The target was a DUF493 domain-containing protein from a Deltaproteobacteria bacterium, and the sequence used may represent a single domain of it: MIDEGVRGFPCFYTFKVFGRRDDAFCERVRAVVAARAGAVALDSVRVRTSEHGKYLCISILTHLHSRDQMELIYGDLRAEQDVLLCL

Its site combined strands bearing hydrophobic side chains with neighbouring helices and loops rich in charged residues. The starting binder was an antibody Fv: VH: EVQLVESGGGVVQPGGSLRLSCVASGFTVRESHMNWVRQAPGKGLEWVAFVIRNVGITYYAESVRGRFTISRDDSKNTVFLQMDSLRPEDTAIYYCAKYDVEFDDSGELVVDNHWGQGTLVTVSS VL: QSALTQPASVSGSPGQSITISCTGTSSVNLGNKGVSWYRQHPGEAPKAIIFDDDLRLSGISNRFSGSKFGNTASLTISGLQAEDEADYYCAAKLEVGDHLFGGGTKVTVL

This is the structural model for those sequences.
Amino acid sequence: MIDEGVRGFPCFYTFKVFGRRDDAFCERVRAVVAARAGAVALDSVRVRTSEHGKYLCISILTHLHSRDQMELIYGDLRAEQDVLLCL
Amino acid sequence: EVQLVESGGGVVQPGGSLRLSCVASGFTVRESHMNWVRQAPGKGLEWVAFVIRNVGITYYAESVRGRFTISRDDSKNTVFLQMDSLRPEDTAIYYCAKYDVEFDDSGELVVDNHWGQGTLVTVSS
Amino acid sequence: QSALTQPASVSGSPGQSITISCTGTSSVNLGNKGVSWYRQHPGEAPKAIIFDDDLRLSGISNRFSGSKFGNTASLTISGLQAEDEADYYCAAKLEVGDHLFGGGTKVTVL
């Protein structure tokens, strides 16, 4: 098992999600994370918008308890409509 | 400059194994999404495997799931594809590819895509 | 099944515009997926030229433009030049990181 980006659990981890700008996109991404990780505080979410407003990069600081949890979140995020890439 | 160099291809019998290597320079493999994509002779492209940067979560095409394993060695800046239980339909040129998305300093979305020149795998008796 | 539908070949004369179509299958609706385009010159590795329907990658001529309407994506090459002779593939992201490629279109410059 290679755990290259995370040294151990529990830990704080930031999901970085690129997607198309949509009024509800940020809330959909937050909800996906919260469904697996529990409450995600508003101040744990950072949003950056592209120069022309077409794209968003959403960063969500998340308290993770296991690698299985992290993998489930990545799977759900990658399946979400309008997600281009998860980092 | 960014370069990707694949090696390890060759001729192998059905049921055999090969391990492909992709040595990268000009960027850090761990910090990039890395892919293997193959192209059978005279045919189109088929995605094979993908590893997420840093955390190393892997994904596979259904046609290779359970037989192929993508991995990386950060100390050698290298990506591998271990191919087991090889079949004649696995015959192809195998490409290693980098595919990343980021906002640049001006806030524009930049897509960074680089490919190696490929390595030929032939599965034949 | 698995390949997105592209014409096998498209040809044009220097200076003309050509369009390559990419249509989703019954199981893959392109309307809600980003479509990328790749160019492959003979004997070379592919290169991405268009991301997410219409975003050109760095260094790609503005003669290349992408669009999508419903279940069909299109790549248009205006001012056709000899170096545009290549195979072109569309691709769409499937769930969980998979990518589905079209069968490829050979562009011939007459």

All structures and binding effects were computed rather than measured. Binder residues are marked HC (heavy chain) or LC (light chain), unmarked residues belong to the target, and numbering runs sequentially along each chain. Each variant was built on and compared with the baseline, the best design up to that point.

With HC N54Q/D105S/E108V, predicted binding came out about equal to the starting design. HC residue 54 shifted its marginal contact from Glu4 to Asp3, HC Ser105 gave up a faint contact with Arg48, and HC Val108 grazed Glu51 but no longer His52. Such peripheral contacts presumably contributed little, and the edits were not kept.

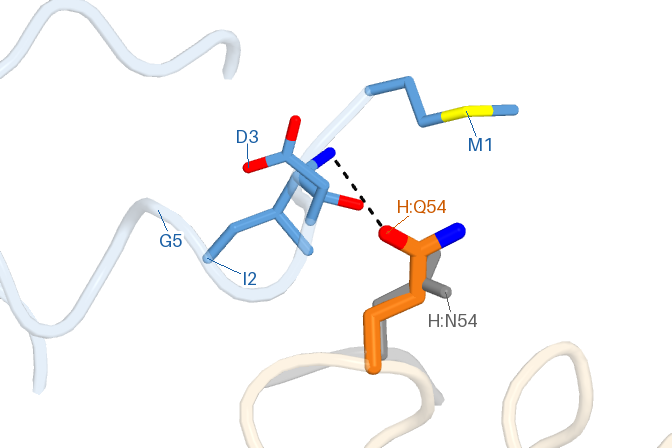
HC N54Q near Met1, Ile2, Asp3 and Gly5, with the old side chain gray, the new one orange and target residues blue. Throughout, dashed lines are the polar contacts of just the one model drawn; the text goes by what most predictions agree on, which may be fewer bonds.

The variant combining HC N54K/V101L with LC G97A was predicted to bind more tightly and became the baseline. In CDR-H3, HC Val101 had rested against Phe18 and Leu85, and the longer leucine also reached Leu84. HC Lys54 remained peripheral, while LC Ala97 lost a glancing contact with Arg78. Fuller coverage of the hydrophobic strands was a plausible cause, although no edit was isolated.

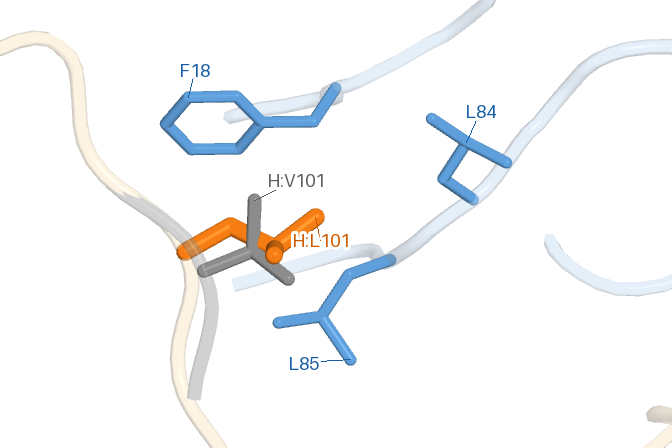
HC V101L with Phe18, Leu84 and Leu85.

HC R30S/L101P with LC D52T appeared detrimental to modelled binding and was discarded. LC Thr52 preserved the hydrogen bond to Tyr55 but replaced the aspartate's salt bridge to Arg20 with a backbone hydrogen bond. HC Pro101 exchanged Leu84 for Leu87, and HC Ser30 lost faint contacts with Asp3 and Val6. Nearby, HC His33 stopped packing against Leu85, and HC Phe103 against Tyr55. Either the missing charge pair or a proline-constrained loop could have been responsible.

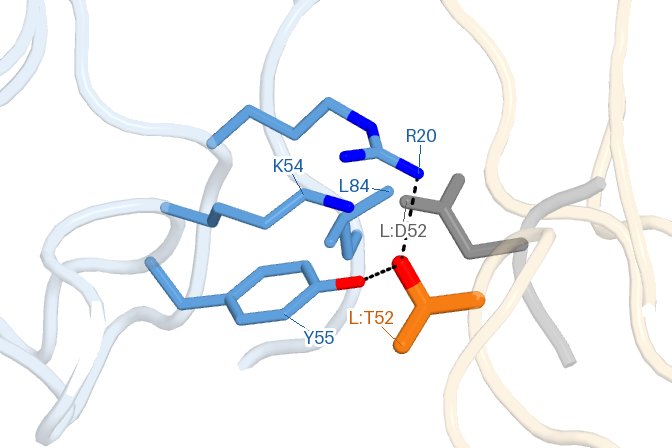
LC D52T with Arg20, Lys54, Tyr55 and Leu84 of the target.

HC K54N/E108K probably made no difference to predicted binding, so the baseline stood. The restored HC Asn54 only brushed Glu4 and Gly5, and HC Lys108 lost the glutamate's hydrogen bond to His52. Unless the effects cancelled, neither that bond nor HC Lys54 mattered much.

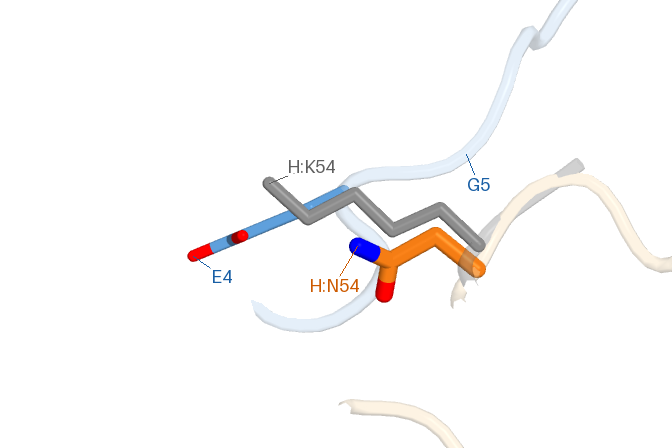
HC K54N near Glu4 and Gly5.

With HC R30E, computed binding was about level with the baseline, and the edit was dropped. The arginine had skimmed Asp3 and Val6, whereas the glutamate made no lasting contact. The bond between HC Glu108 and His52 also disappeared. Tolerance of a charge reversal suggested that this CDR-H1 position contributed little.

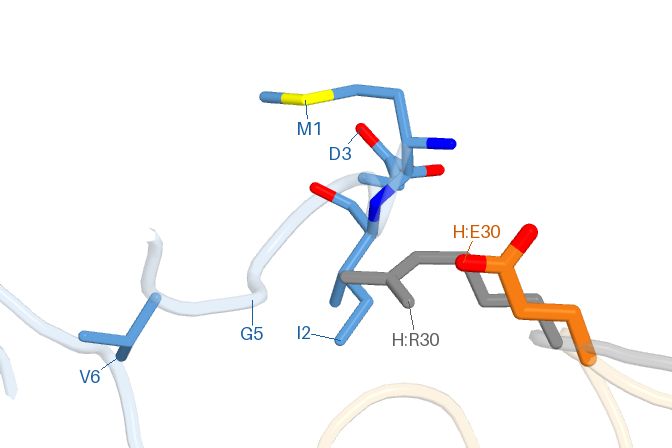
HC R30E near the target's N-terminal residues, including Asp3 and Val6.

HC I52M gave a binder expected to be tighter and was carried forward. Both side chains lay against the helical Tyr74, while HC Val55 lost its contact with that ring. The flexible, unbranched methionine may have fitted the aromatic surface better, but the contacts alone did not explain the gain.

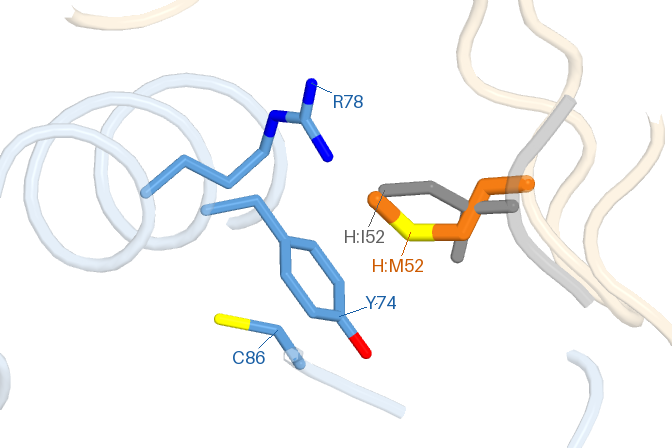
HC I52M with Tyr74, Arg78 and Cys86.

HC V55M/G56E/F103M appeared severely detrimental to predicted binding and was rejected. HC Phe103 had covered a broad patch comprising Phe18, Arg48 to Ser50 and Tyr55 to Cys57. Methionine there lost Phe18 and Leu56, though it added a backbone hydrogen bond to Arg48. In CDR-H2, HC Met55 traded Tyr13 for Tyr74 and lost the backbone bond to Arg67, while HC Glu56 found no stable partner. The flat phenyl ring probably suited the strands better, but the CDR-H2 edits may have shared the blame.

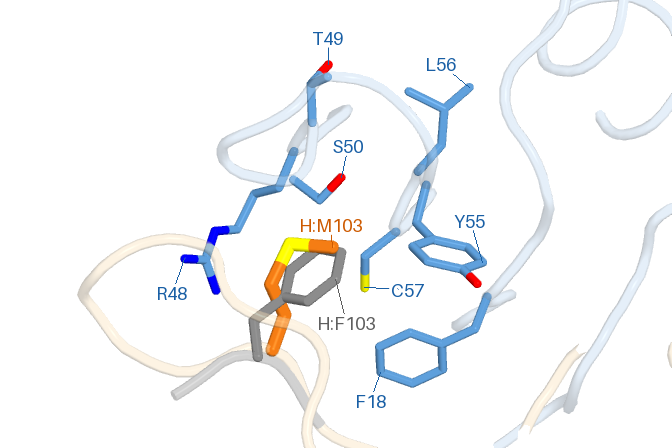
HC F103M with Phe18, Arg48 to Ser50 and Tyr55 to Cys57.

HC H33M probably impaired binding, according to the prediction, and was not retained. Methionine maintained the packing against Leu85 and Leu87 but lost histidine's hydrogen bond to the Cys86 backbone. This single edit suggested that the target's terminal strand needed a polar partner as well as hydrophobic cover.

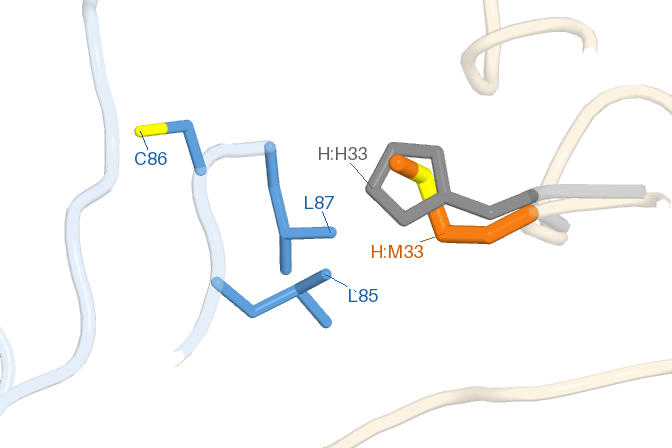
HC H33M with Leu85, Cys86 and Leu87.

With HC G56H/L101F and LC G34S, modelled binding came out weaker, leaving the baseline unchanged. HC Phe101 held Leu85 but lost Phe18 and Leu84. Further along the loop, HC Phe103 lost Ser50, and HC Gly107 lost its backbone bond to Glu51. HC His56 took over the backbone bond to Arg67 from HC Val55, and LC residue 34 grazed Leu84 instead of Arg20. The bulky ring may have displaced CDR-H3, although replacing the glycines could also have strained the other loops.

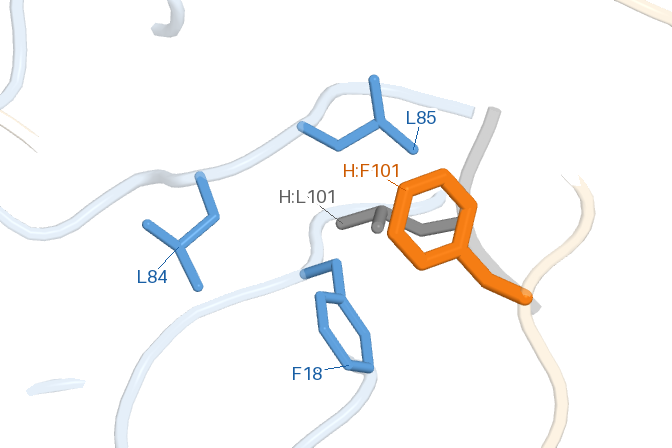
HC L101F with Phe18, Leu84 and Leu85.

The variant pairing HC Y59F with LC F51L was predicted to bind more loosely and was set aside. HC Phe59 still lay against Arg78 without the hydroxyl, whereas the smaller LC Leu51 lost the framework phenylalanine's contact with Leu84. That lost hydrophobic packing was the more evident explanation, but the edits were not separated.

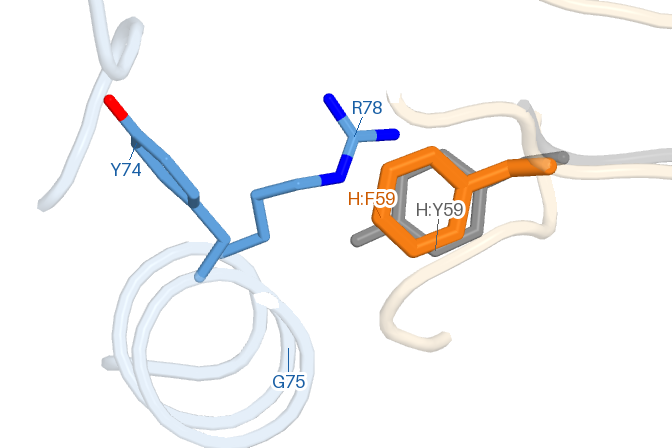
HC Y59F with Tyr74, Gly75 and Arg78.

HC Y59W appeared inconsequential for computed binding and was not adopted. Tryptophan retained the contact with Arg78 and extended to Tyr74. Aromatic rings pair well with arginine, and tyrosine apparently already supplied enough surface.

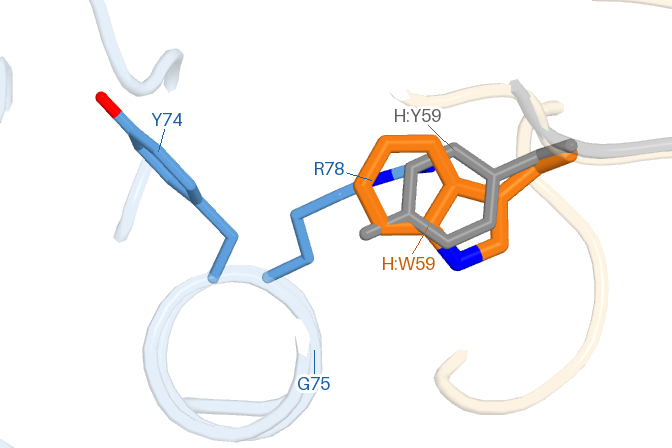
HC Y59W with Tyr74, Gly75 and Arg78.

HC L101K/E102K probably weakened binding in the model, and the baseline was kept. HC Lys101 retained Leu85 but lost Phe18 and Leu84, and HC Lys102 lost the glutamate's light touch on Phe18. Packing of HC Phe103 against Thr49 and of LC Phe51 against Leu84 also vanished. A charged group at HC position 101 plausibly suited the hydrophobic patch poorly, though it was not tested alone.

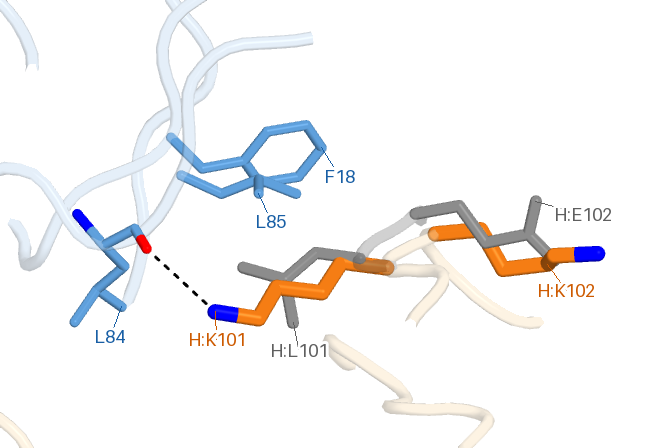
HC L101K/E102K with Phe18, Leu84 and Leu85.

With HC F50D and LC N32Q, predicted binding was about equal to the baseline, and neither edit was kept. HC Asp50 formed a salt bridge with Arg78, which the phenylalanine had only brushed, and HC Met52 gained contact with Cys86. LC Gln32 stayed against Gln81 but lost the asparagine's hydrogen bond. That loss, or the cost of desolvating the aspartate, may have offset the new charge pair.

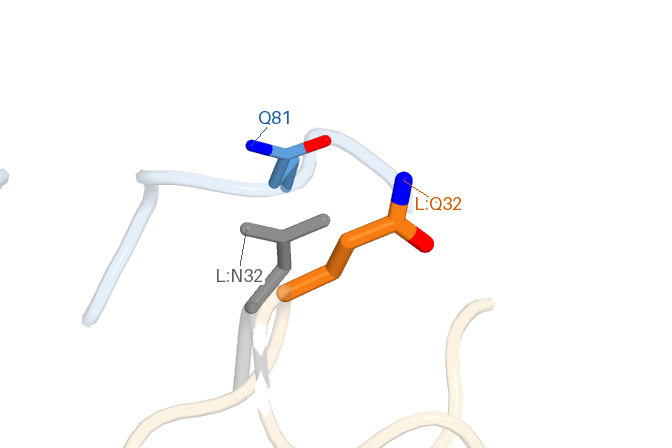
LC N32Q with Gln81.

LC D53V/E95K yielded a binder predicted to be tighter, which became the baseline. LC position 53 had no persistent target contact before or after. LC Glu95 had grazed Ala79, whereas the lysine lay against Arg78, and LC Ala97 gained a backbone hydrogen bond to that arginine. The added contacts may have outweighed repulsion between the positive charges, although an indirect effect of LC Val53 remained possible.

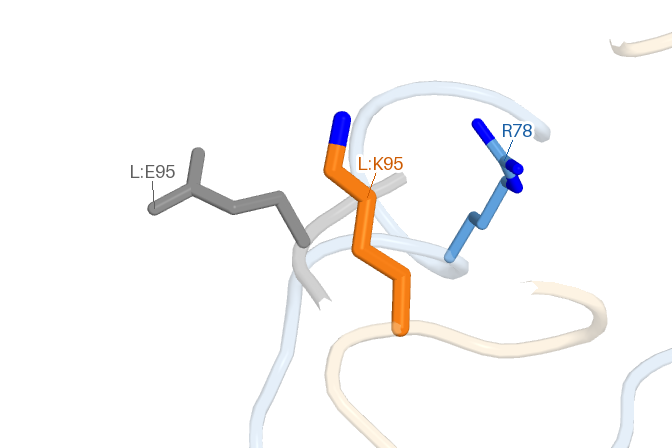
LC E95K with Arg78.

HC D100N/E102K appeared beneficial to predicted binding and was retained. Both positions stayed marginal, with HC Asn100 brushing Leu87 as well as Leu85 and HC Lys102 still skimming Phe18. Elsewhere, LC Asn32 gained a backbone bond to Arg20, and LC Val96 settled against Gly75 and Ala79. A like-charge approach between HC Glu108 and Glu51 disappeared, as did backbone bonds from HC Asp104 to Arg48 and from LC Ala97 to Arg78. The gain may thus have come from a broader resettling of the loops. It also pointed to HC L101K as the likelier liability in its earlier pairing with HC E102K.

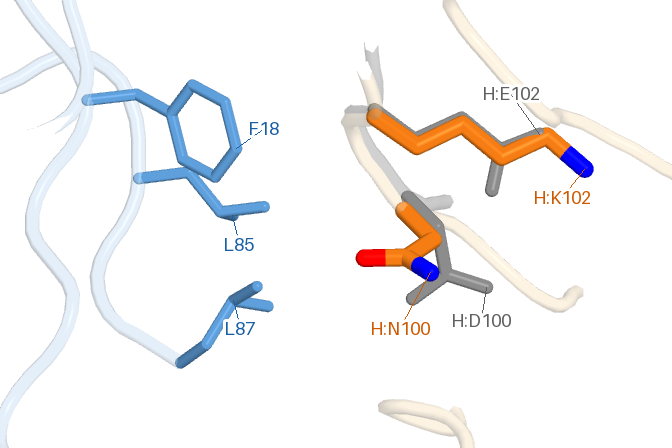
HC D100N/E102K with Phe18, Leu85 and Leu87.

The best design carried HC I52M/N54K/D100N/V101L/E102K and LC D53V/E95K/G97A. It was predicted to bind far better than the starting design, with a confidently modelled interface. Its sequence was: VH: EVQLVESGGGVVQPGGSLRLSCVASGFTVRESHMNWVRQAPGKGLEWVAFVMRKVGITYYAESVRGRFTISRDDSKNTVFLQMDSLRPEDTAIYYCAKYNLKFDDSGELVVDNHWGQGTLVTVSS VL: QSALTQPASVSGSPGQSITISCTGTSSVNLGNKGVSWYRQHPGEAPKAIIFDVDLRLSGISNRFSGSKFGNTASLTISGLQAEDEADYYCAAKLKVADHLFGGGTKVTVL

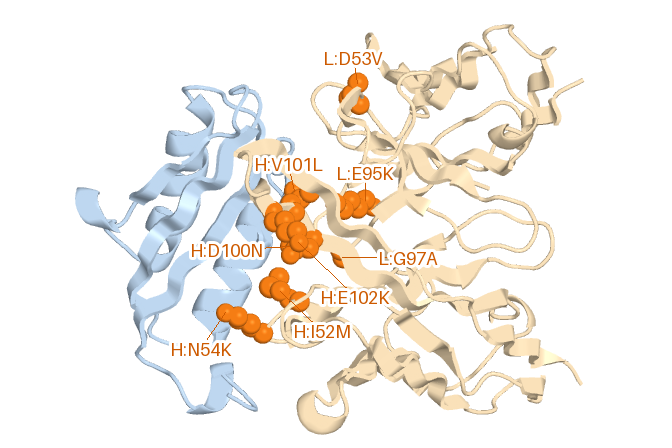
The final complex, with the target pale blue, the binder pale orange and side chains that differ from the start as orange spheres.

Overall, the predictions favored hydrophobic cover of the target's strands: leucine at HC 101 against Phe18 and Leu85, phenylalanine at HC 103 across the patch around Phe18 and Cys57, and phenylalanine at LC 51 against Leu84. These preferences were inferred from combined edits, as was that for an acidic LC 52 opposite Arg20. Single edits supported histidine at HC 33 for the Cys86 backbone, methionine at HC 52 against Tyr74, and either tyrosine or tryptophan at HC 59 beside Arg78. Paired edits removing acidic residues with little direct contact, at LC 53 and 95 and at HC 100 and 102, were also favored, whereas changes at HC 30, 54 and 108 seemed to offer little. The variants to avoid were those that put proline, phenylalanine or lysine at HC 101, removed the rings at HC 103 or LC 51, or gave up the hydrogen bond to Cys86 or the salt bridge to Arg20.